Designing a minibinder for a DUF4232 domain-containing protein from Embleya

Target sequence: MTTPNASARPVGCPESGLRITAEEPDAAMGLRATSLTMVNCGDTTRTVTGYPGIRVLDAEQAALDVEIEPGAASILTMENFQAEPRPVTLRPGERAISAVAWRNTVTDGAGAARNGRYLDVAPLPGQSRQQIAIPGGIDLGNTRRLGMGPWHTAG

Starting binder: RHFRLEGLTKEDLDELEKILEKMEREATSPVRLMITKKYLKLIRHVKRTGRTEGPAPVEEADGRIVIVDLAKGLQELIDFVNRWLAKQ

All structures and binding effects described here are predicted by computation; none has been measured.

1. What does Lys37Arg do to the starting binder? Prediction: the design ranks about the same, so the starting binder remains the parent, the best design so far and the base for the next swap. Position 37 lies in the binder's helix 2, and neither lysine nor arginine makes steady contact with the target there.

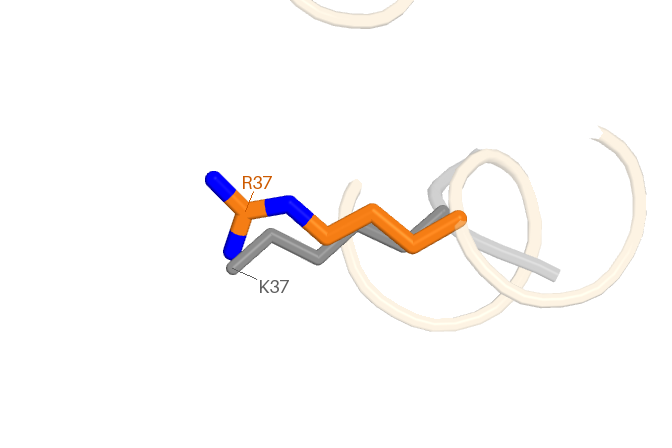
Lys37Arg, with no target residue near enough to draw; close-ups show the old side chain in gray, the new one in orange and target residues in blue. These views use one predicted model apiece and draw its polar contacts as dashes; the discussion ignores those that don't recur across predictions.

2. How does Met34Arg/Tyr39Asn, also in helix 2, compare? Prediction: computed binding goes up sharply, and this design becomes the parent. Met34 packed against target Leu31 and Met78. Arg34 keeps the Met78 contact and hydrogen-bonds to the backbone of target Thr77, plausibly because arginine offers both a long nonpolar stem and a polar tip. The smaller Asn39 retains tyrosine's hydrogen bond to the target's Ala27 backbone and its contact with Ala28, while binder Ile35 gains contact with target Ala27 and Leu31. Neither swap can be credited alone.

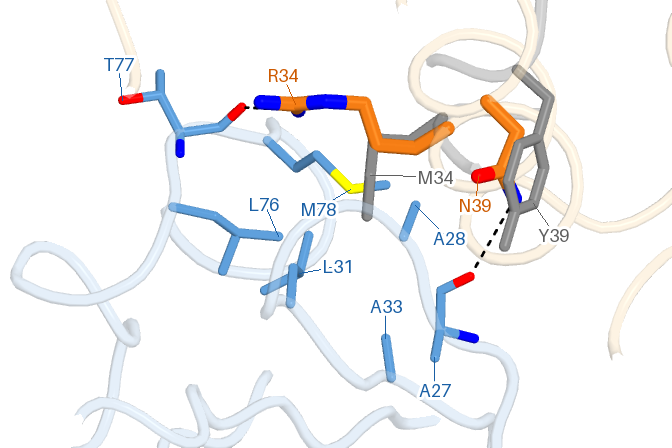
Met34Arg/Tyr39Asn with target Ala27, Ala28, Leu31, Thr77 and Met78.

3. What happens with Glu76Trp/Phe80Arg in helix 3? Prediction: the design scores far below the parent. Glu76 formed a salt bridge with target Arg32 and a hydrogen bond to the backbone of target Met29; tryptophan only rests against target Ala27 and Arg32. Arg80 gains a salt bridge to target Asp26, which Phe80 simply lay against, but binder Arg83 loses its own bridge to that aspartate. The two arginines may be competing for one partner.

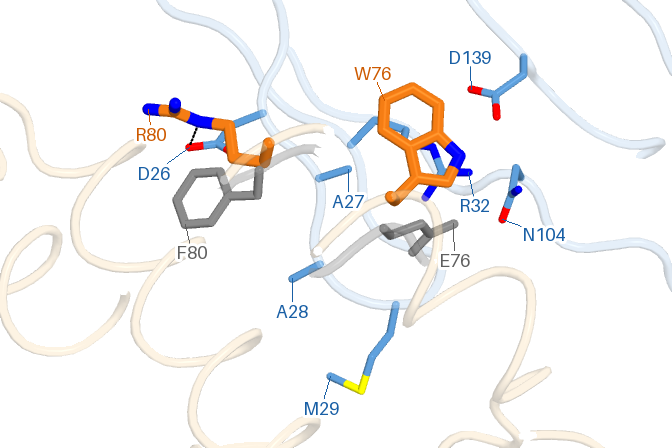
Glu76Trp/Phe80Arg with target Asp26, Ala27, Met29 and Arg32.

4. Does Leu16Met in helix 1 make a difference? Prediction: computed binding is essentially unchanged, and the parent is kept. Neither side chain has a lasting contact with the target, so a similar nonpolar residue here probably leaves the interface much as it was.

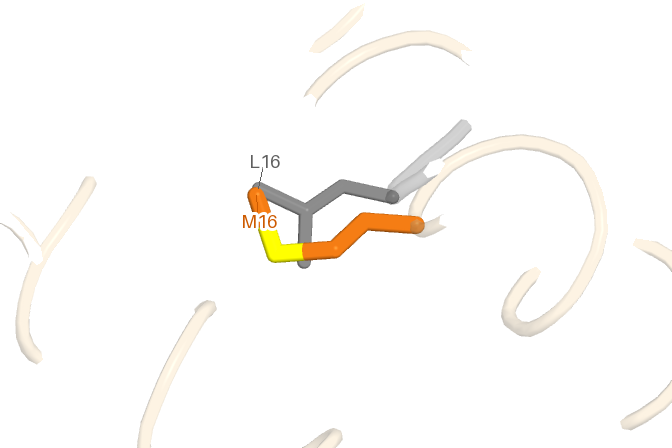
Leu16Met, with no target residue close enough to appear.

5. How does Arg34His/Ile35Arg fare in helix 2? Prediction: it ranks far worse, with no reliable placement on the target. In the parent, Arg34 reaches the target's Thr77 backbone, and Ile35 sits against target Asp26, Ala27, Ala28 and Leu31. Histidine may be too short for the first role, and arginine may suit that largely nonpolar patch poorly. Either could be responsible.

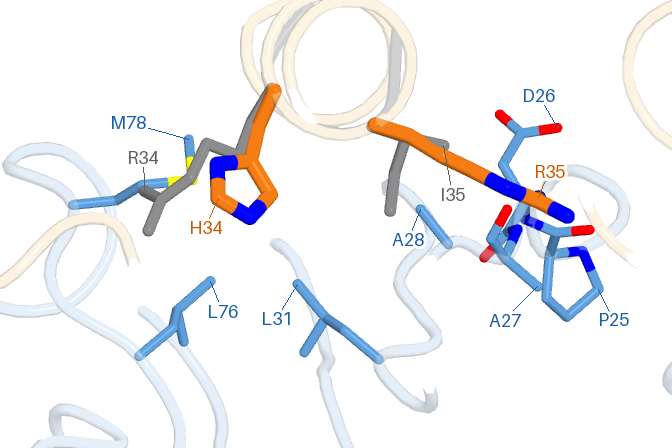
Arg34His/Ile35Arg laid onto the parent's pose, with target Asp26, Ala27, Ala28, Leu31 and Met78.

6. What about Glu76Phe by itself? Prediction: the swap is expected to impair binding severely, and the complex has no dependable pose. Phenylalanine can provide neither the salt bridge to target Arg32 nor the hydrogen bond to the target's Met29 backbone. Together with design 3, this suggests that aromatic bulk is a poor substitute for the carboxylate.

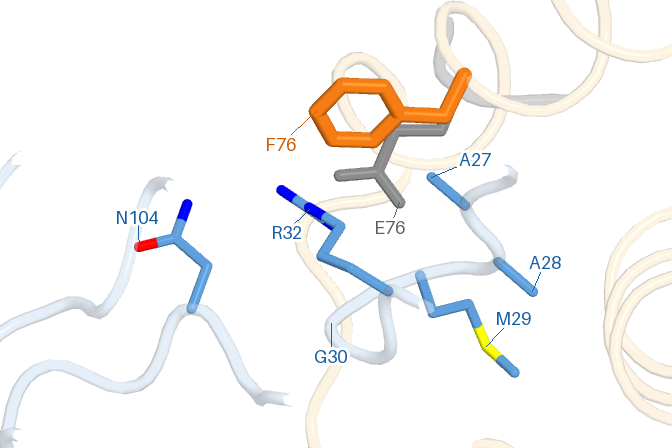
Glu76Phe with target Ala27, Met29, Gly30 and Arg32.

7. What is the effect of Arg32Gly in the binder's helix 2? Prediction: computed binding goes down. Binder Arg32 lay against target Asp26 and formed a salt bridge with it, whereas glycine makes no steady contact. The lost charge pair is a likely cause, though glycine also tends to loosen helices.

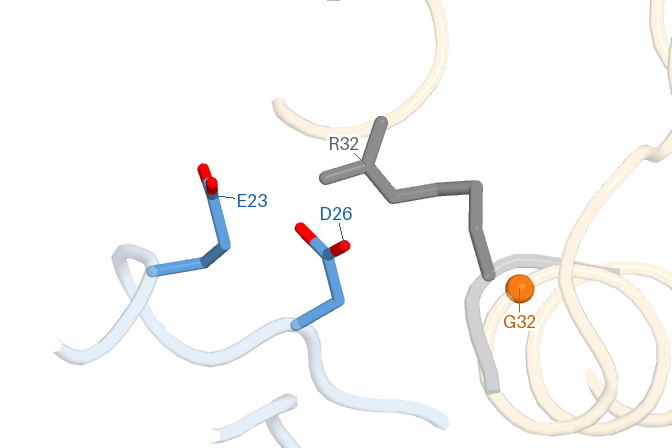
Arg32Gly with target Glu23 and Asp26.

8. Where does Leu42Lys/Glu60Val rank? Prediction: it scores far below the parent and yields no trustworthy pose. Leu42, in helix 2, packed against target Met29, and a charged lysine is probably a poorer neighbour for methionine. Glu60, in strand 1, has no steady target contact in this parent, although it paired with target Arg103 in the starting binder. The effects of the two swaps cannot be separated.

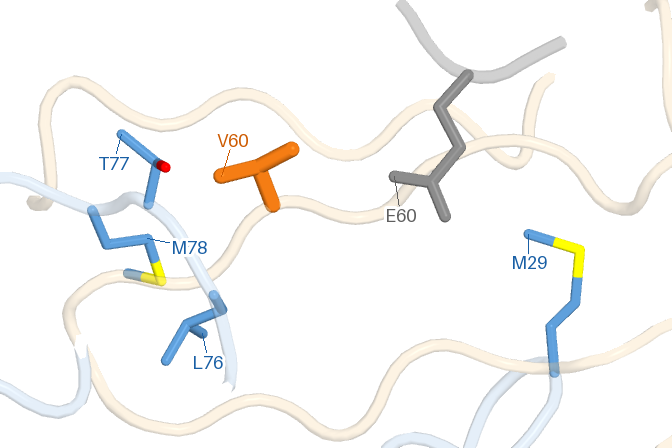
Glu60Val laid onto the parent's pose, with target Met29, Leu76, Thr77 and Met78.

9. What does Arg34Phe/Ile35Trp do in helix 2? Prediction: the design is expected to bind much more weakly. Phe34 touches target Leu76 and Met78 but gives up the hydrogen bond to the Thr77 backbone. Trp35 keeps isoleucine's partners, extends to target Arg32, Ala33 and Leu76, and hydrogen-bonds to the backbone of target Asp26 and Leu31. Meanwhile, binder Val31 loses contact with target Ala33 and Thr34. The large rings may displace their neighbours, so a wider footprint need not mean a better fit.

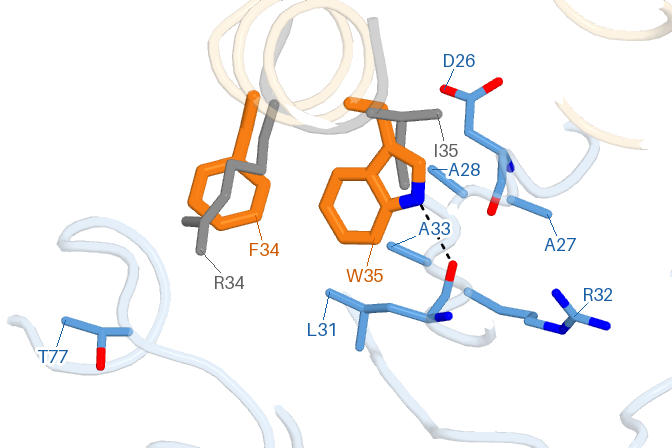
Arg34Phe/Ile35Trp with target Asp26, Ala27, Ala28, Leu31, Ala33 and Thr77.

10. How does the binder respond to Arg32Leu? Prediction: it ranks worse than the parent. Leucine only grazes target Asp26 and cannot form arginine's salt bridge. Since leucine suits helices well and still falls short, as glycine did, the missing charge pair is the simplest explanation for both results.

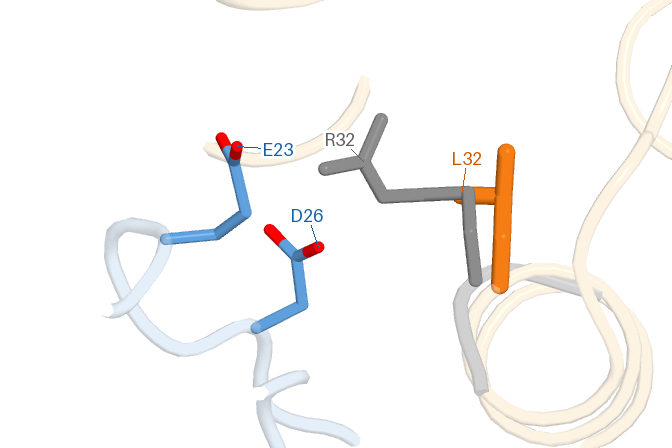
Arg32Leu with target Glu23 and Asp26.

11. What follows from Asn39Gly/Arg83Glu? Prediction: computed binding drops steeply, and no convincing pose emerges. Glycine removes the side chain that met target Ala27 and Ala28. Arg83, in helix 3, formed salt bridges with target Glu24 and Asp26 and a hydrogen bond to the Pro25 backbone. Glutamate would bring negative charge to that acidic patch, so repulsion is plausible, but the loss at position 39 may matter too.

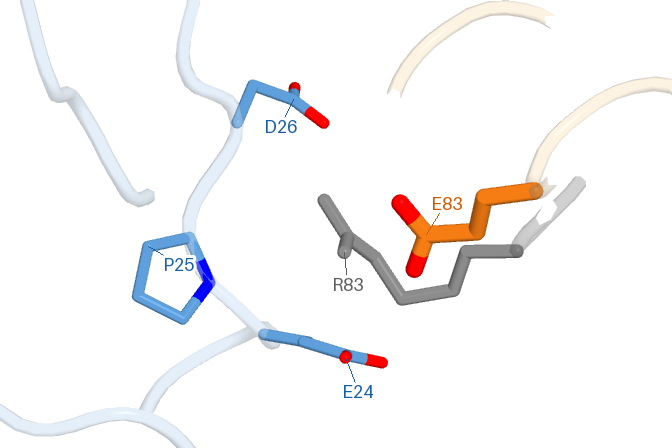
Arg83Glu with target Glu24, Pro25 and Asp26.

12. How does Asn39Asp/Glu60Val compare with the parent? Prediction: it ranks far worse, and its position on the target is uncertain. Asn39 hydrogen-bonded to the target's Ala27 backbone. Aspartate has nearly the same shape but lacks the amide hydrogens that can be donated to a backbone carbonyl. That could explain the result, yet Glu60Val also appears in design 8 and may contribute despite Glu60 having no steady contact in this parent.

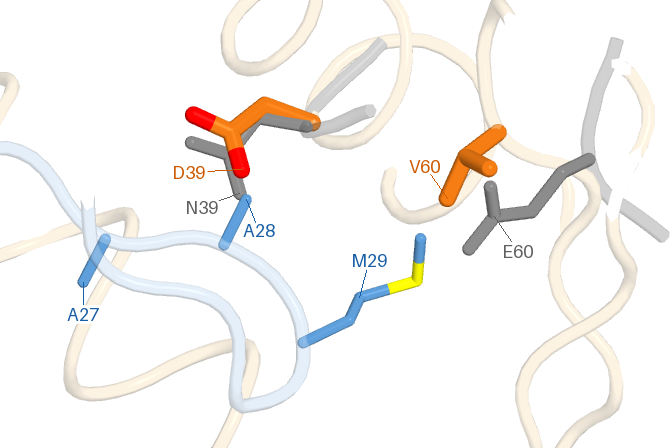
Asn39Asp/Glu60Val laid onto the parent's pose, with target Ala27, Ala28 and Met29.

13. What comes of Val31Leu/Asn39Tyr in helix 2? Prediction: the design scores far below the parent. Binder Leu31 keeps valine's contacts with target Ala33 and Thr34 and also reaches Met78. The restored Tyr39 hydrogen-bonds to the backbone of target Ala27 and Ala28. However, binder Ile35 loses the contacts with target Ala27 and Leu31 that it gained in design 2. One or both larger side chains may keep the helix from seating closely.

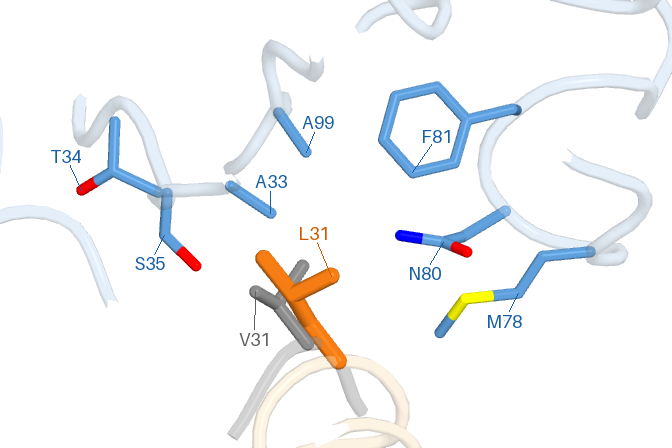
Val31Leu with target Ala33, Thr34, Ser35 and Met78.

14. And Val31Leu/Phe80Ile? Prediction: this pair is expected to impair binding greatly. Binder Leu31 again adds contact with target Met78, while Ile80 in helix 3 touches target Ala27 instead of Asp26. Val31Leu is shared with design 13, which casts suspicion on it, but it is not tested alone, and the loss of the Phe80 ring could also be costly.

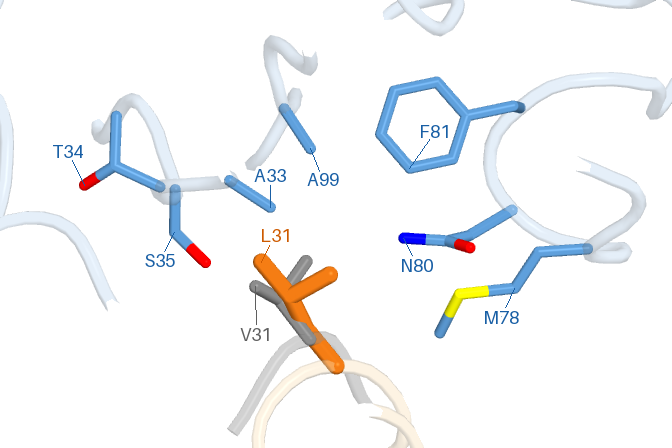
Val31Leu with target Ala33, Thr34, Met78 and Phe81.

15. What does Lys38Asn do in helix 2? Prediction: the design is expected to bind much more tightly and becomes the parent, keeping Arg34 and Asn39. Lys38 packed against target Ala28, Met29 and Leu31, but its positive charge lay near target Arg103. Neutral Asn38 retains the Ala28 and Met29 contacts, and relief of repulsion probably helps. Binder Arg34 now packs against target Leu76, and binder Asp62 hydrogen-bonds to the Thr77 backbone. Arg34 also comes near target Arg103, so charge may be only part of the explanation.

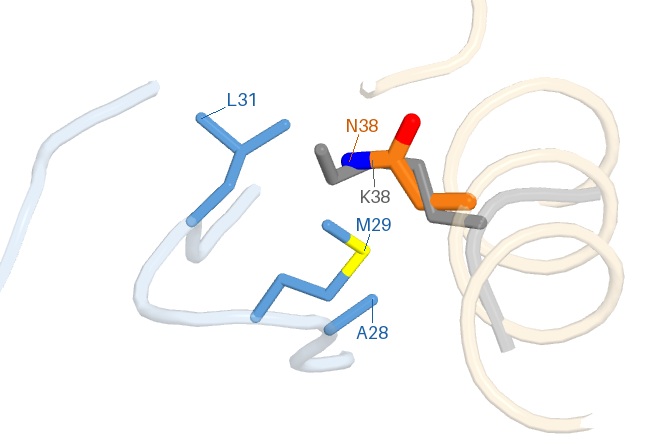
Lys38Asn with target Ala28, Met29 and Leu31.

16. What is the effect of Glu60Asp/Val66Ile in strands 1 and 2? Prediction: computed binding goes down. In this parent, Glu60 forms a salt bridge with target Arg103, and both positions touch target Met29. The new side chains preserve all of this, so their own contacts do not explain the decline. Elsewhere, binder Arg34 loses its packing against target Leu76 and binder Lys72 approaches the like-charged target Arg32, hinting at a small shift in fit.

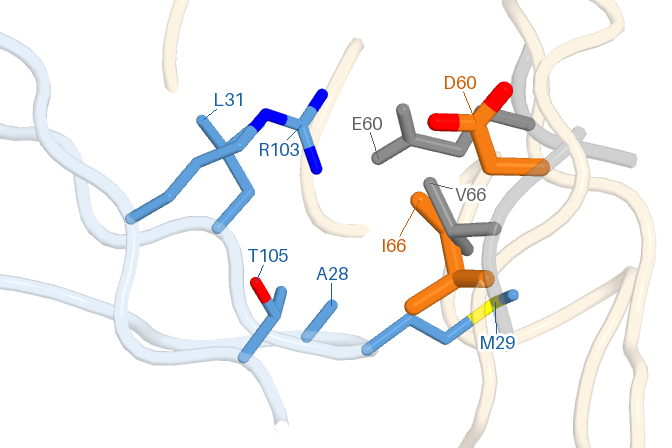
Glu60Asp/Val66Ile with target Met29, Leu31 and Arg103.

17. How does Val31Ala/Leu42Tyr fare in helix 2? Prediction: it ranks worse than the parent. Binder Ala31 still meets target Ala33 and Thr34 and adds Ser35, while Tyr42 touches target Met29 as leucine did. Binder Glu76 loses a hydrogen bond to the target's Gly30 backbone. The changed sizes may tilt the binder, but the contacts give no clear cause.

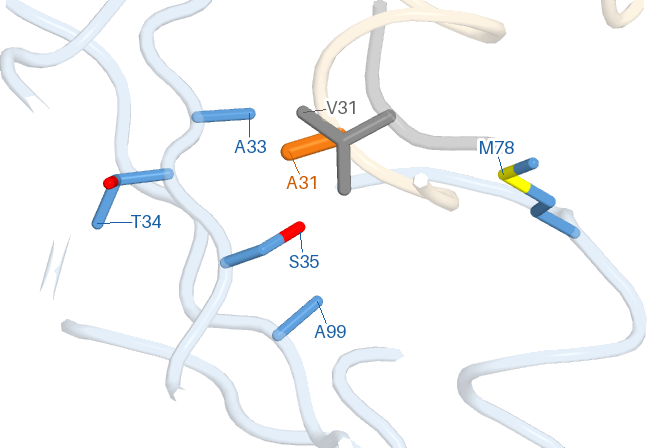
Val31Ala with target Ala33, Thr34, Ser35 and Met78.

The best design overall is design 15, which carries Met34Arg/Lys38Asn/Tyr39Asn. It ranks far better than the starting binder, and its interface is modelled with confidence.

Final binder: RHFRLEGLTKEDLDELEKILEKMEREATSPVRLRITKNNLKLIRHVKRTGRTEGPAPVEEADGRIVIVDLAKGLQELIDFVNRWLAKQ

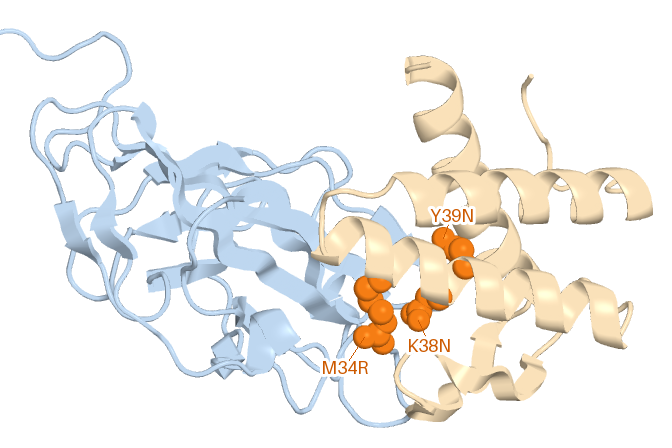
The final complex, with the target in pale blue, the binder in pale orange and the side chains that differ from the start as orange spheres.

What does this target want from a binder? The predictions favor a helix 2 fitted closely to the target's stretch from Asp26 to Thr34. Binder Val31 and Ile35 supply compact nonpolar side chains, Asn38 is small and neutral, and Asn39 hydrogen-bonds to the target's Ala27 backbone. Binder Arg34 reaches the target's loop from Leu76 to Met78, joined there by Asp62 and Arg64. Binder Leu42, Val58, Val66 and Val68 give target Met29 nonpolar surroundings.

The predictions also favor matched charges: binder Arg32 and Arg83 at the target's acidic Glu24 and Asp26 patch, with Phe80 packed alongside, binder Glu76 opposite target Arg32, and binder Glu60 opposite target Arg103. Single swaps argue most directly against lysine at binder position 38, an aromatic ring at 76 and losing the arginine at 32. Paired swaps suggest, less certainly, avoiding extra bulk at 31, 35 and 39, rings at 34, positive charge at 42 and negative charge at 39 or 83.